Target, an ArsR family transcriptional regulator from Halogeometricum: MTMDSSTTDDSLPSDLEDILSPSNDRTFDDYLAMQDAIGDRTRFLVVYLLAHDDPHTSTRLADRVGVRPNTLHYHLNKLEDVGLVRKQPEATNGADVRDTHYEATAAGREILEHGVVRLIRRTDDSVEDSDP

Starting design, a 70-residue minibinder: SSSSSRRRREEILDKIEEKFKKWVKYLKELEEKAKKGGETAREALKKLAEGQEEFNEFLRKMIAEELEEE

The predicted pose of the binder on its target:
Amino acid sequence: MTMDSSTTDDSLPSDLEDILSPSNDRTFDDYLAMQDAIGDRTRFLVVYLLAHDDPHTSTRLADRVGVRPNTLHYHLNKLEDVGLVRKQPEATNGADVRDTHYEATAAGREILEHGVVRLIRRTDDSVEDSDP
Amino acid sequence: SSSSSRRRREEILDKIEEKFKKWVKYLKELEEKAKKGGETAREALKKLAEGQEEFNEFLRKMIAEELEEE
Repeated sequence: MTMDSSTTDDSLPSDLEDILSPSNDRTFDDYLAMQDAIGDRTRFLVVYLLAHDDPHTSTRLADRVGVRPNTLHYHLNKLEDVGLVRKQPEATNGADVRDTHYEATAAGREILEHGVVRLIRRTDDSVEDSDP
Repeated sequence: SSSSSRRRREEILDKIEEKFKKWVKYLKELEEKAKKGGETAREALKKLAEGQEEFNEFLRKMIAEELEEE
């Protein structure tokens, strides 16, 4: 007798905010902010490059993306604010920001390949990437 | 081919941005409907999953066909 748990499960959330995994520190609106941040042509390319390559300095990123350094810093701040990229905690003596490397976070890599649905439903971590 | 490839990359990035904006708008609409009780959470989750599959297919095609050719 399993119909109470599979077809009419009242434990399912009553609104979208309740579909979040308890292990997530983020709200649904936080995931919307992630989508809004990466939904910029420049920021999408930044996250893509960091997700598929080694960490980059901001100077190297600006060159590859084709924007001025100040413009890149604006975009990096936006991406950091929503948790899609982060600065590596490098032992650079803290003196020169130009040496700081940026990297994609787990969320940044996940959002490119699986979108926010998988981030929201983290209990489905066994989803395979291999296609026939 | 490099100038043509870069302009195609720019066009693809613009298309990705446009699709993201529509996707964010759609997600906001789903949230609003669920809050107002116009849809159950189960219905909203189903629409979210289906929309995400379409969006993922779009992104995968754009990335694999244009961005990864570099």

The binder's two helices lie across a mostly helical site. It includes the target's hydrophobic F28, L32, F44, Y48 and V117, polar Q35, charged D40 and R41, and exposed backbone from H114 to V117.

All structures and binding effects here are computed estimates that only experiments could confirm. Each round alters the reference, the best binder so far.

## Round 1

Problem: Binder F20 rests against target I38, G39 and F44, and binder A41 against target D15. What follows from F to L at position 20 with A to K at position 41?

Solution: Computed binding goes down sharply. L20 keeps those neighbors, but K41 finds no steady partner, and binder E10 loses its salt bridge to target R41. Either swap could be responsible.

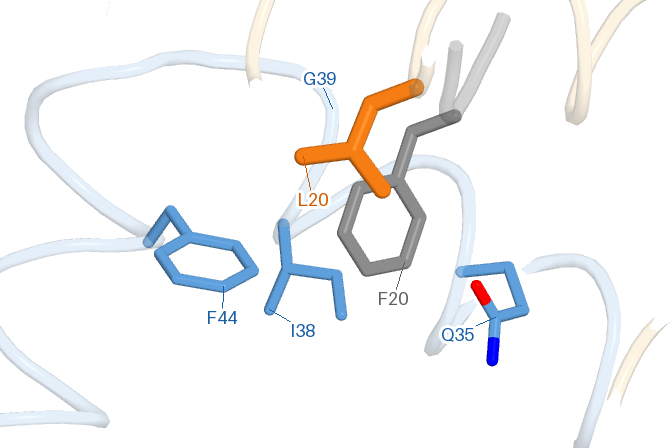
F to L at position 20 near target I38, G39 and F44, with the old side chain gray, the new orange and target residues blue. Each close-up shows one of several predicted models, with close polar atoms joined by dashes; only those that persist from model to model count as bonds in the text.

## Round 2

Problem: Binder V24 packs against target Q35. What does V to A at position 24 do?

Solution: The modelled interface deteriorates badly. A24 only grazes target Q35 and D36, so a lone methyl group is probably too small.

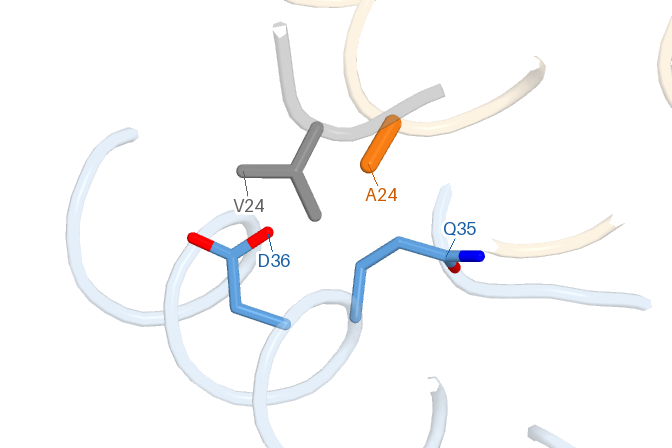
V to A at position 24, with target Q35 and D36.

## Round 3

Problem: At the same contact with target Q35, what about V to T at position 24?

Solution: Computed binding goes up, and this becomes the reference. T24 still meets Q35, while binder R9 and E17 gain hydrogen bonds to the backbone of target V65 and R41, respectively. Threonine keeps valine's branched shape and adds a hydroxyl, which may suit a polar neighbor.

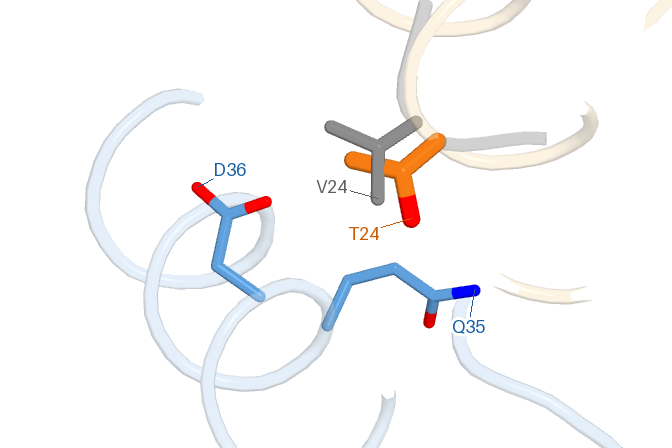
V to T at position 24, beside target Q35 and D36.

## Round 4

Problem: Binder A41 lies against target P13 and D15. How does A to L at position 41 fare?

Solution: It sends computed binding steeply down. L41 holds no steady contact, suggesting that a larger side chain fits poorly here.

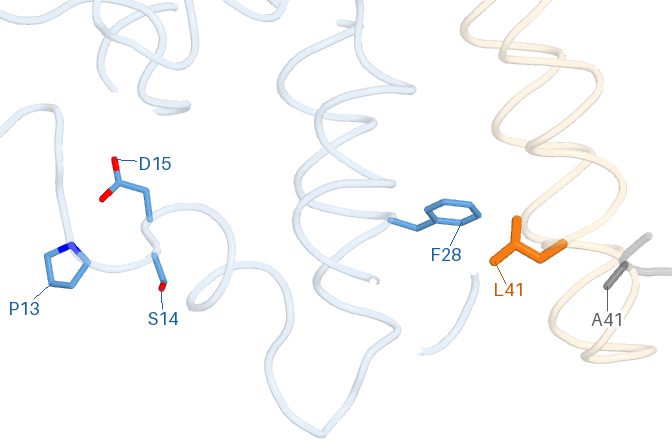
A to L at position 41, near target P13 and D15.

## Round 5

Problem: Binder R42 touches target L12, and binder L67 touches target Y48. What comes of R to P at position 42 with L to K at position 67?

Solution: The modelled interface deteriorates severely, leaving the binder's placement uncertain. Proline could disrupt the second helix, and lysine may suit the aromatic ring less well than leucine; their effects cannot be separated.

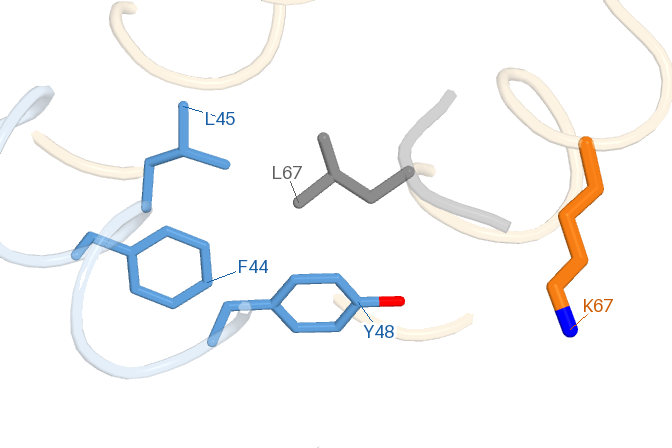
L to K at position 67, overlaid on the earlier pose near target Y48.

## Round 6

Problem: Binder L27 contacts target L32 and Q35. Does L to I at position 27 matter?

Solution: Computed binding goes far down, and no reliable arrangement emerges. The two residues are isomers, so shape is the likely cause: isoleucine branches closer to the backbone.

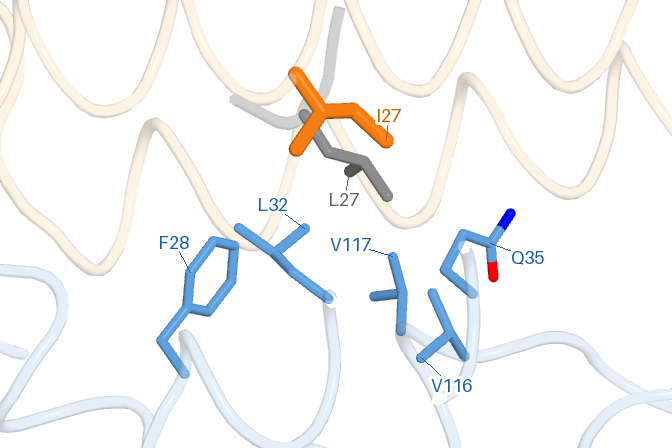
L to I at position 27, overlaid on the earlier pose near target L32 and Q35.

## Round 7

Problem: Binder I63 sits against target F44 and Y48. What happens with I to D at position 63?

Solution: The modelled interface deteriorates greatly. The binder shifts, D63 has no stable partner, and binder Q52 and N56 lose their hydrogen bonds to the target backbone. A charge is probably costly beside these rings.

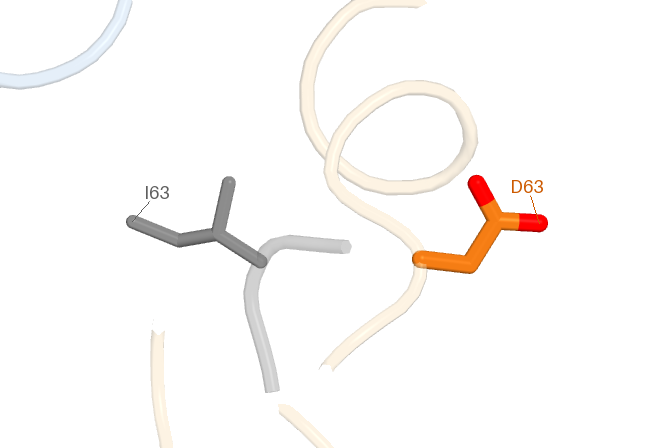
I to D at position 63, with the old binder overlaid on the new pose.

## Round 8

Problem: Binder I16 also leans on target F44. What is the effect of I to Y at position 16?

Solution: Down goes computed binding, by a wide margin, and the complex has no dependable geometry. An aromatic ring may be too bulky here.

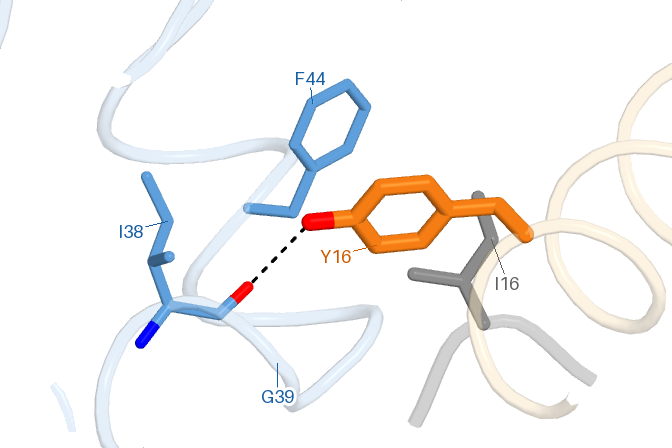
I to Y at position 16, near target I38, G39 and F44.

## Round 9

Problem: Binder I16 meets target F44, while binder F20 spans target Q35, I38, G39 and F44. What about I to F at position 16 plus F to T at position 20?

Solution: The modelled interface deteriorates drastically, with no trustworthy placement. Crowding at 16 would echo round 8, but lost coverage at 20 is also plausible.

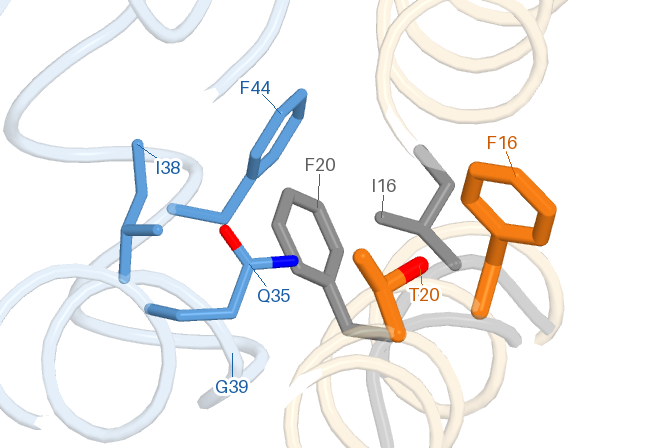
I to F at position 16 and F to T at position 20, overlaid on the earlier pose near target F44.

## Round 10

Problem: Binder K21 brushes target G39, and binder Q52 hydrogen-bonds to the backbone of target V116 and V117. How do K to L at position 21 and Q to P at position 52 play out?

Solution: Computed binding goes down heavily, and the docking becomes uncertain. Proline lacks glutamine's side-chain amide and tends to break helices, making it the likelier culprit, though neither swap is tested alone.

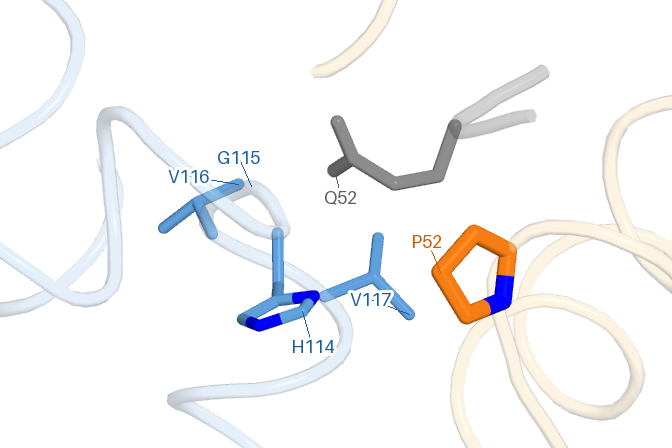
Q to P at position 52, overlaid on the earlier pose near target V116 and V117.

## Round 11

Problem: Binder L59 is another neighbor of target F44. What does L to Y at position 59 bring?

Solution: The modelled interface deteriorates markedly, without a convincing bound position. As at 16, tyrosine may overfill the space around F44.

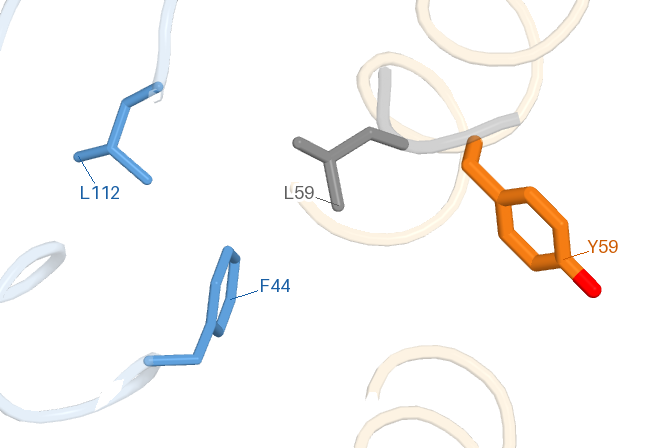
L to Y at position 59, overlaid on the earlier pose near target F44 and L112.

## Round 12

Problem: Binder W23 contacts target V117, and binder A44 contacts target L16. What results from W to F at position 23 with A to I at position 44?

Solution: The modelled interface improves, and both swaps enter the reference. Yet F23 only skims target Q35, and I44 only skims L16. These contacts do not explain the gain, and neither swap can claim it alone.

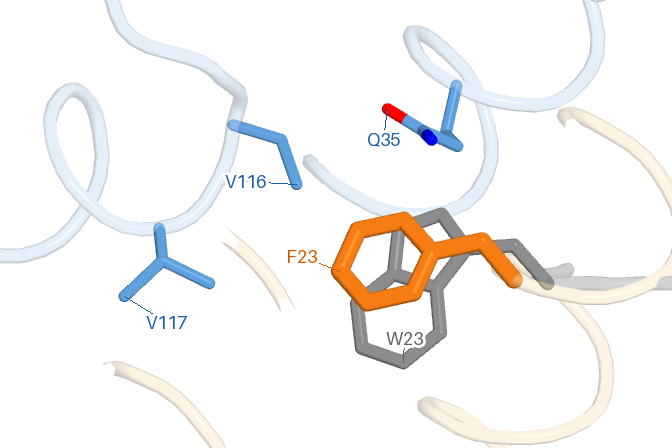
W to F at position 23, with target Q35, V116 and V117.

## Round 13

Problem: Neither S4 nor A49 of the binder steadily touches the target. What do S to A at position 4 and A to D at position 49 do?

Solution: Computed binding holds about level, so the reference stays. A4 remains out of contact, while D49 forms a salt bridge with target R121. Water may compete for that pair, limiting its value.

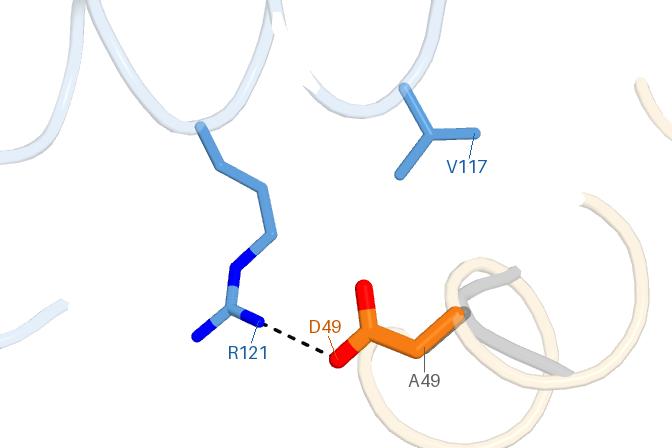
A to D at position 49, near target V117 and R121.

## Round 14

Problem: Binder A41 still adjoins target D15. How does A to K at position 41 fare by itself?

Solution: Computed binding goes down a long way. K41 touches target S14 and D15 without forming a salt bridge, and binder L45 loses target R121. Since leucine also fares poorly here, size is the likely obstacle.

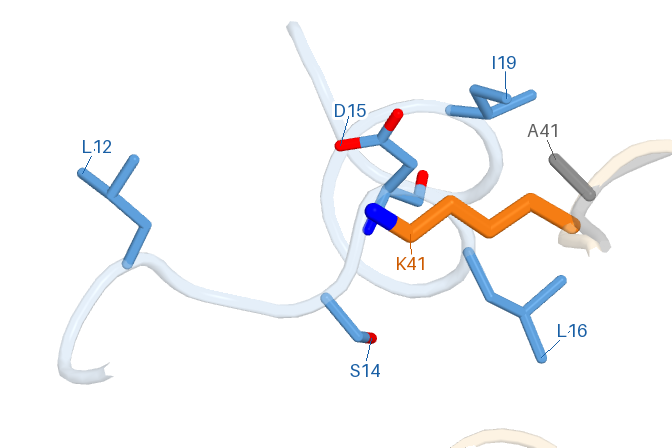
A to K at position 41, near target S14 and D15.

## Round 15

Problem: Binder F20 covers target Q35, I38, G39 and F44, and binder L27 meets target F28 and L32. What follows from F to M at position 20 with L to A at position 27?

Solution: The modelled interface deteriorates. M20 loses Q35, A27 scarcely reaches L32, and binder L48 and Q52 lose packing and a hydrogen bond, respectively, at target V117. Reduced bulk at either position may outweigh the contacts gained elsewhere.

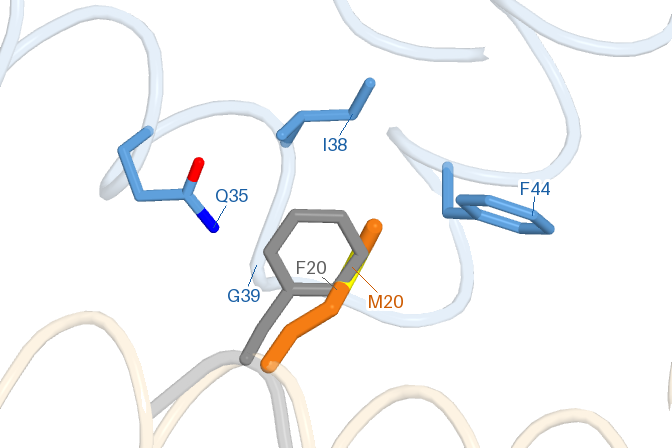
F to M at position 20, with target Q35, I38, G39 and F44.

## Round 16

Problem: Binder F20 has those same partners, and binder L67 rests on target Y48. What if F to M at position 20 accompanies L to Y at position 67?

Solution: This time computed binding goes down sharply. M20 again misses Q35, and Y67 hardly touches Y48. Either loss of packing could contribute.

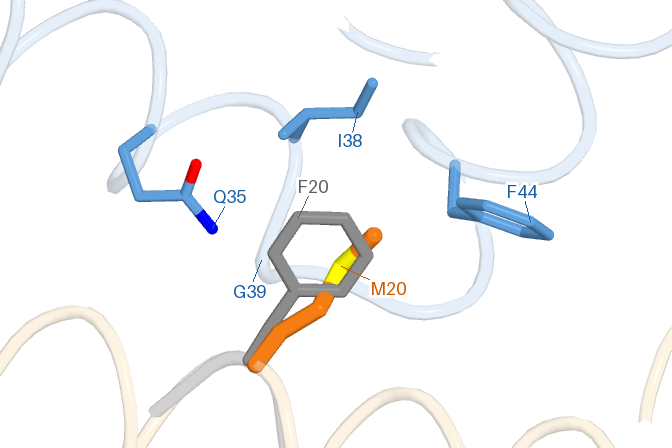
F to M at position 20, among target Q35, I38, G39 and F44.

## Round 17

Problem: Binder R42 now has no lasting target contact. What does R to K at position 42 do?

Solution: The modelled interface is essentially unchanged, and the reference stands. K42 also lacks a partner and, unlike proline, presumably preserves the helix.

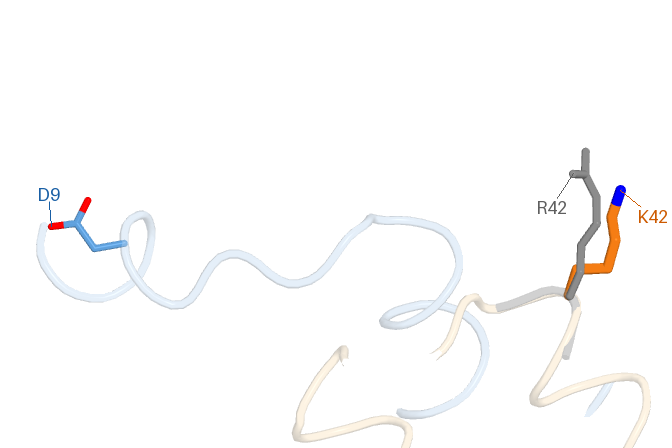
R to K at position 42, with target D9.

## Round 18

Problem: Binder I63 still lies against target F44 and Y48. What about I to T at position 63?

Solution: Computed binding barely moves, and the swap is not kept. T63 maintains both contacts, probably because, unlike aspartate, it is uncharged and retains a methyl-bearing branch.

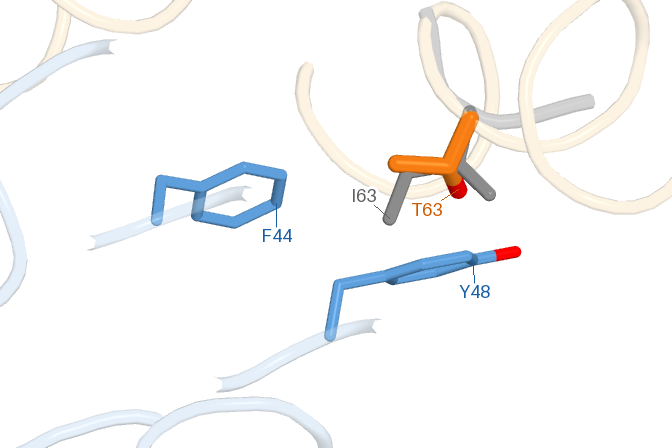
I to T at position 63, beside target F44 and Y48.

## The design and its target

The best design comes from round 12: SSSSSRRRREEILDKIEEKFKKFTKYLKELEEKAKKGGETAREILKKLAEGQEEFNEFLRKMIAEELEEE

It carries W to F at position 23, V to T at position 24 and A to I at position 44. Its interface is confidently modelled, with predicted binding far above the start's.

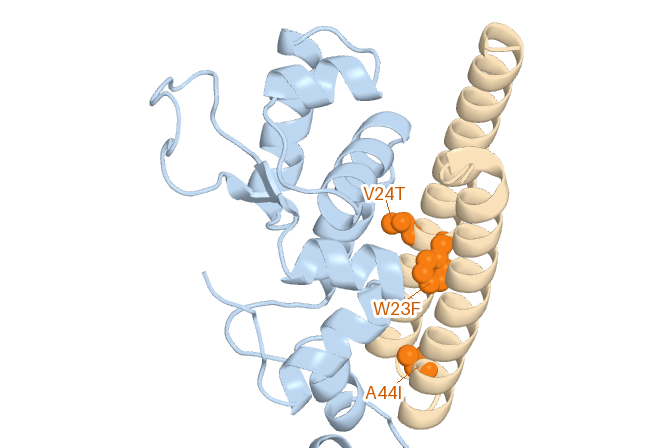
The final complex, target pale blue and binder pale orange, with changed side chains as orange spheres.

The predictions favor a close hydrophobic fit around target F44 and Y48: aliphatic binder residues at 16 and 59, isoleucine or threonine at 63, and probably F20 and L67, which are changed only in paired swaps. They prefer threonine at 24 against target Q35, leucine at 27 against target F28 and L32, and small alanine at 41 against target D15, along with the F23 and I44 pair.

Polar contacts complete the modelled interface. Binder Q52 and N56 reach the target backbone from H114 to V117, binder R9 reaches that of R64 and V65, and binder D14 and E17 engage target R41.

The predictions argue against aromatic rings at 16 and 59, bulk at 41, alanine at 24, isoleucine at 27, negative charge at 63 and, more tentatively, proline within the second helix.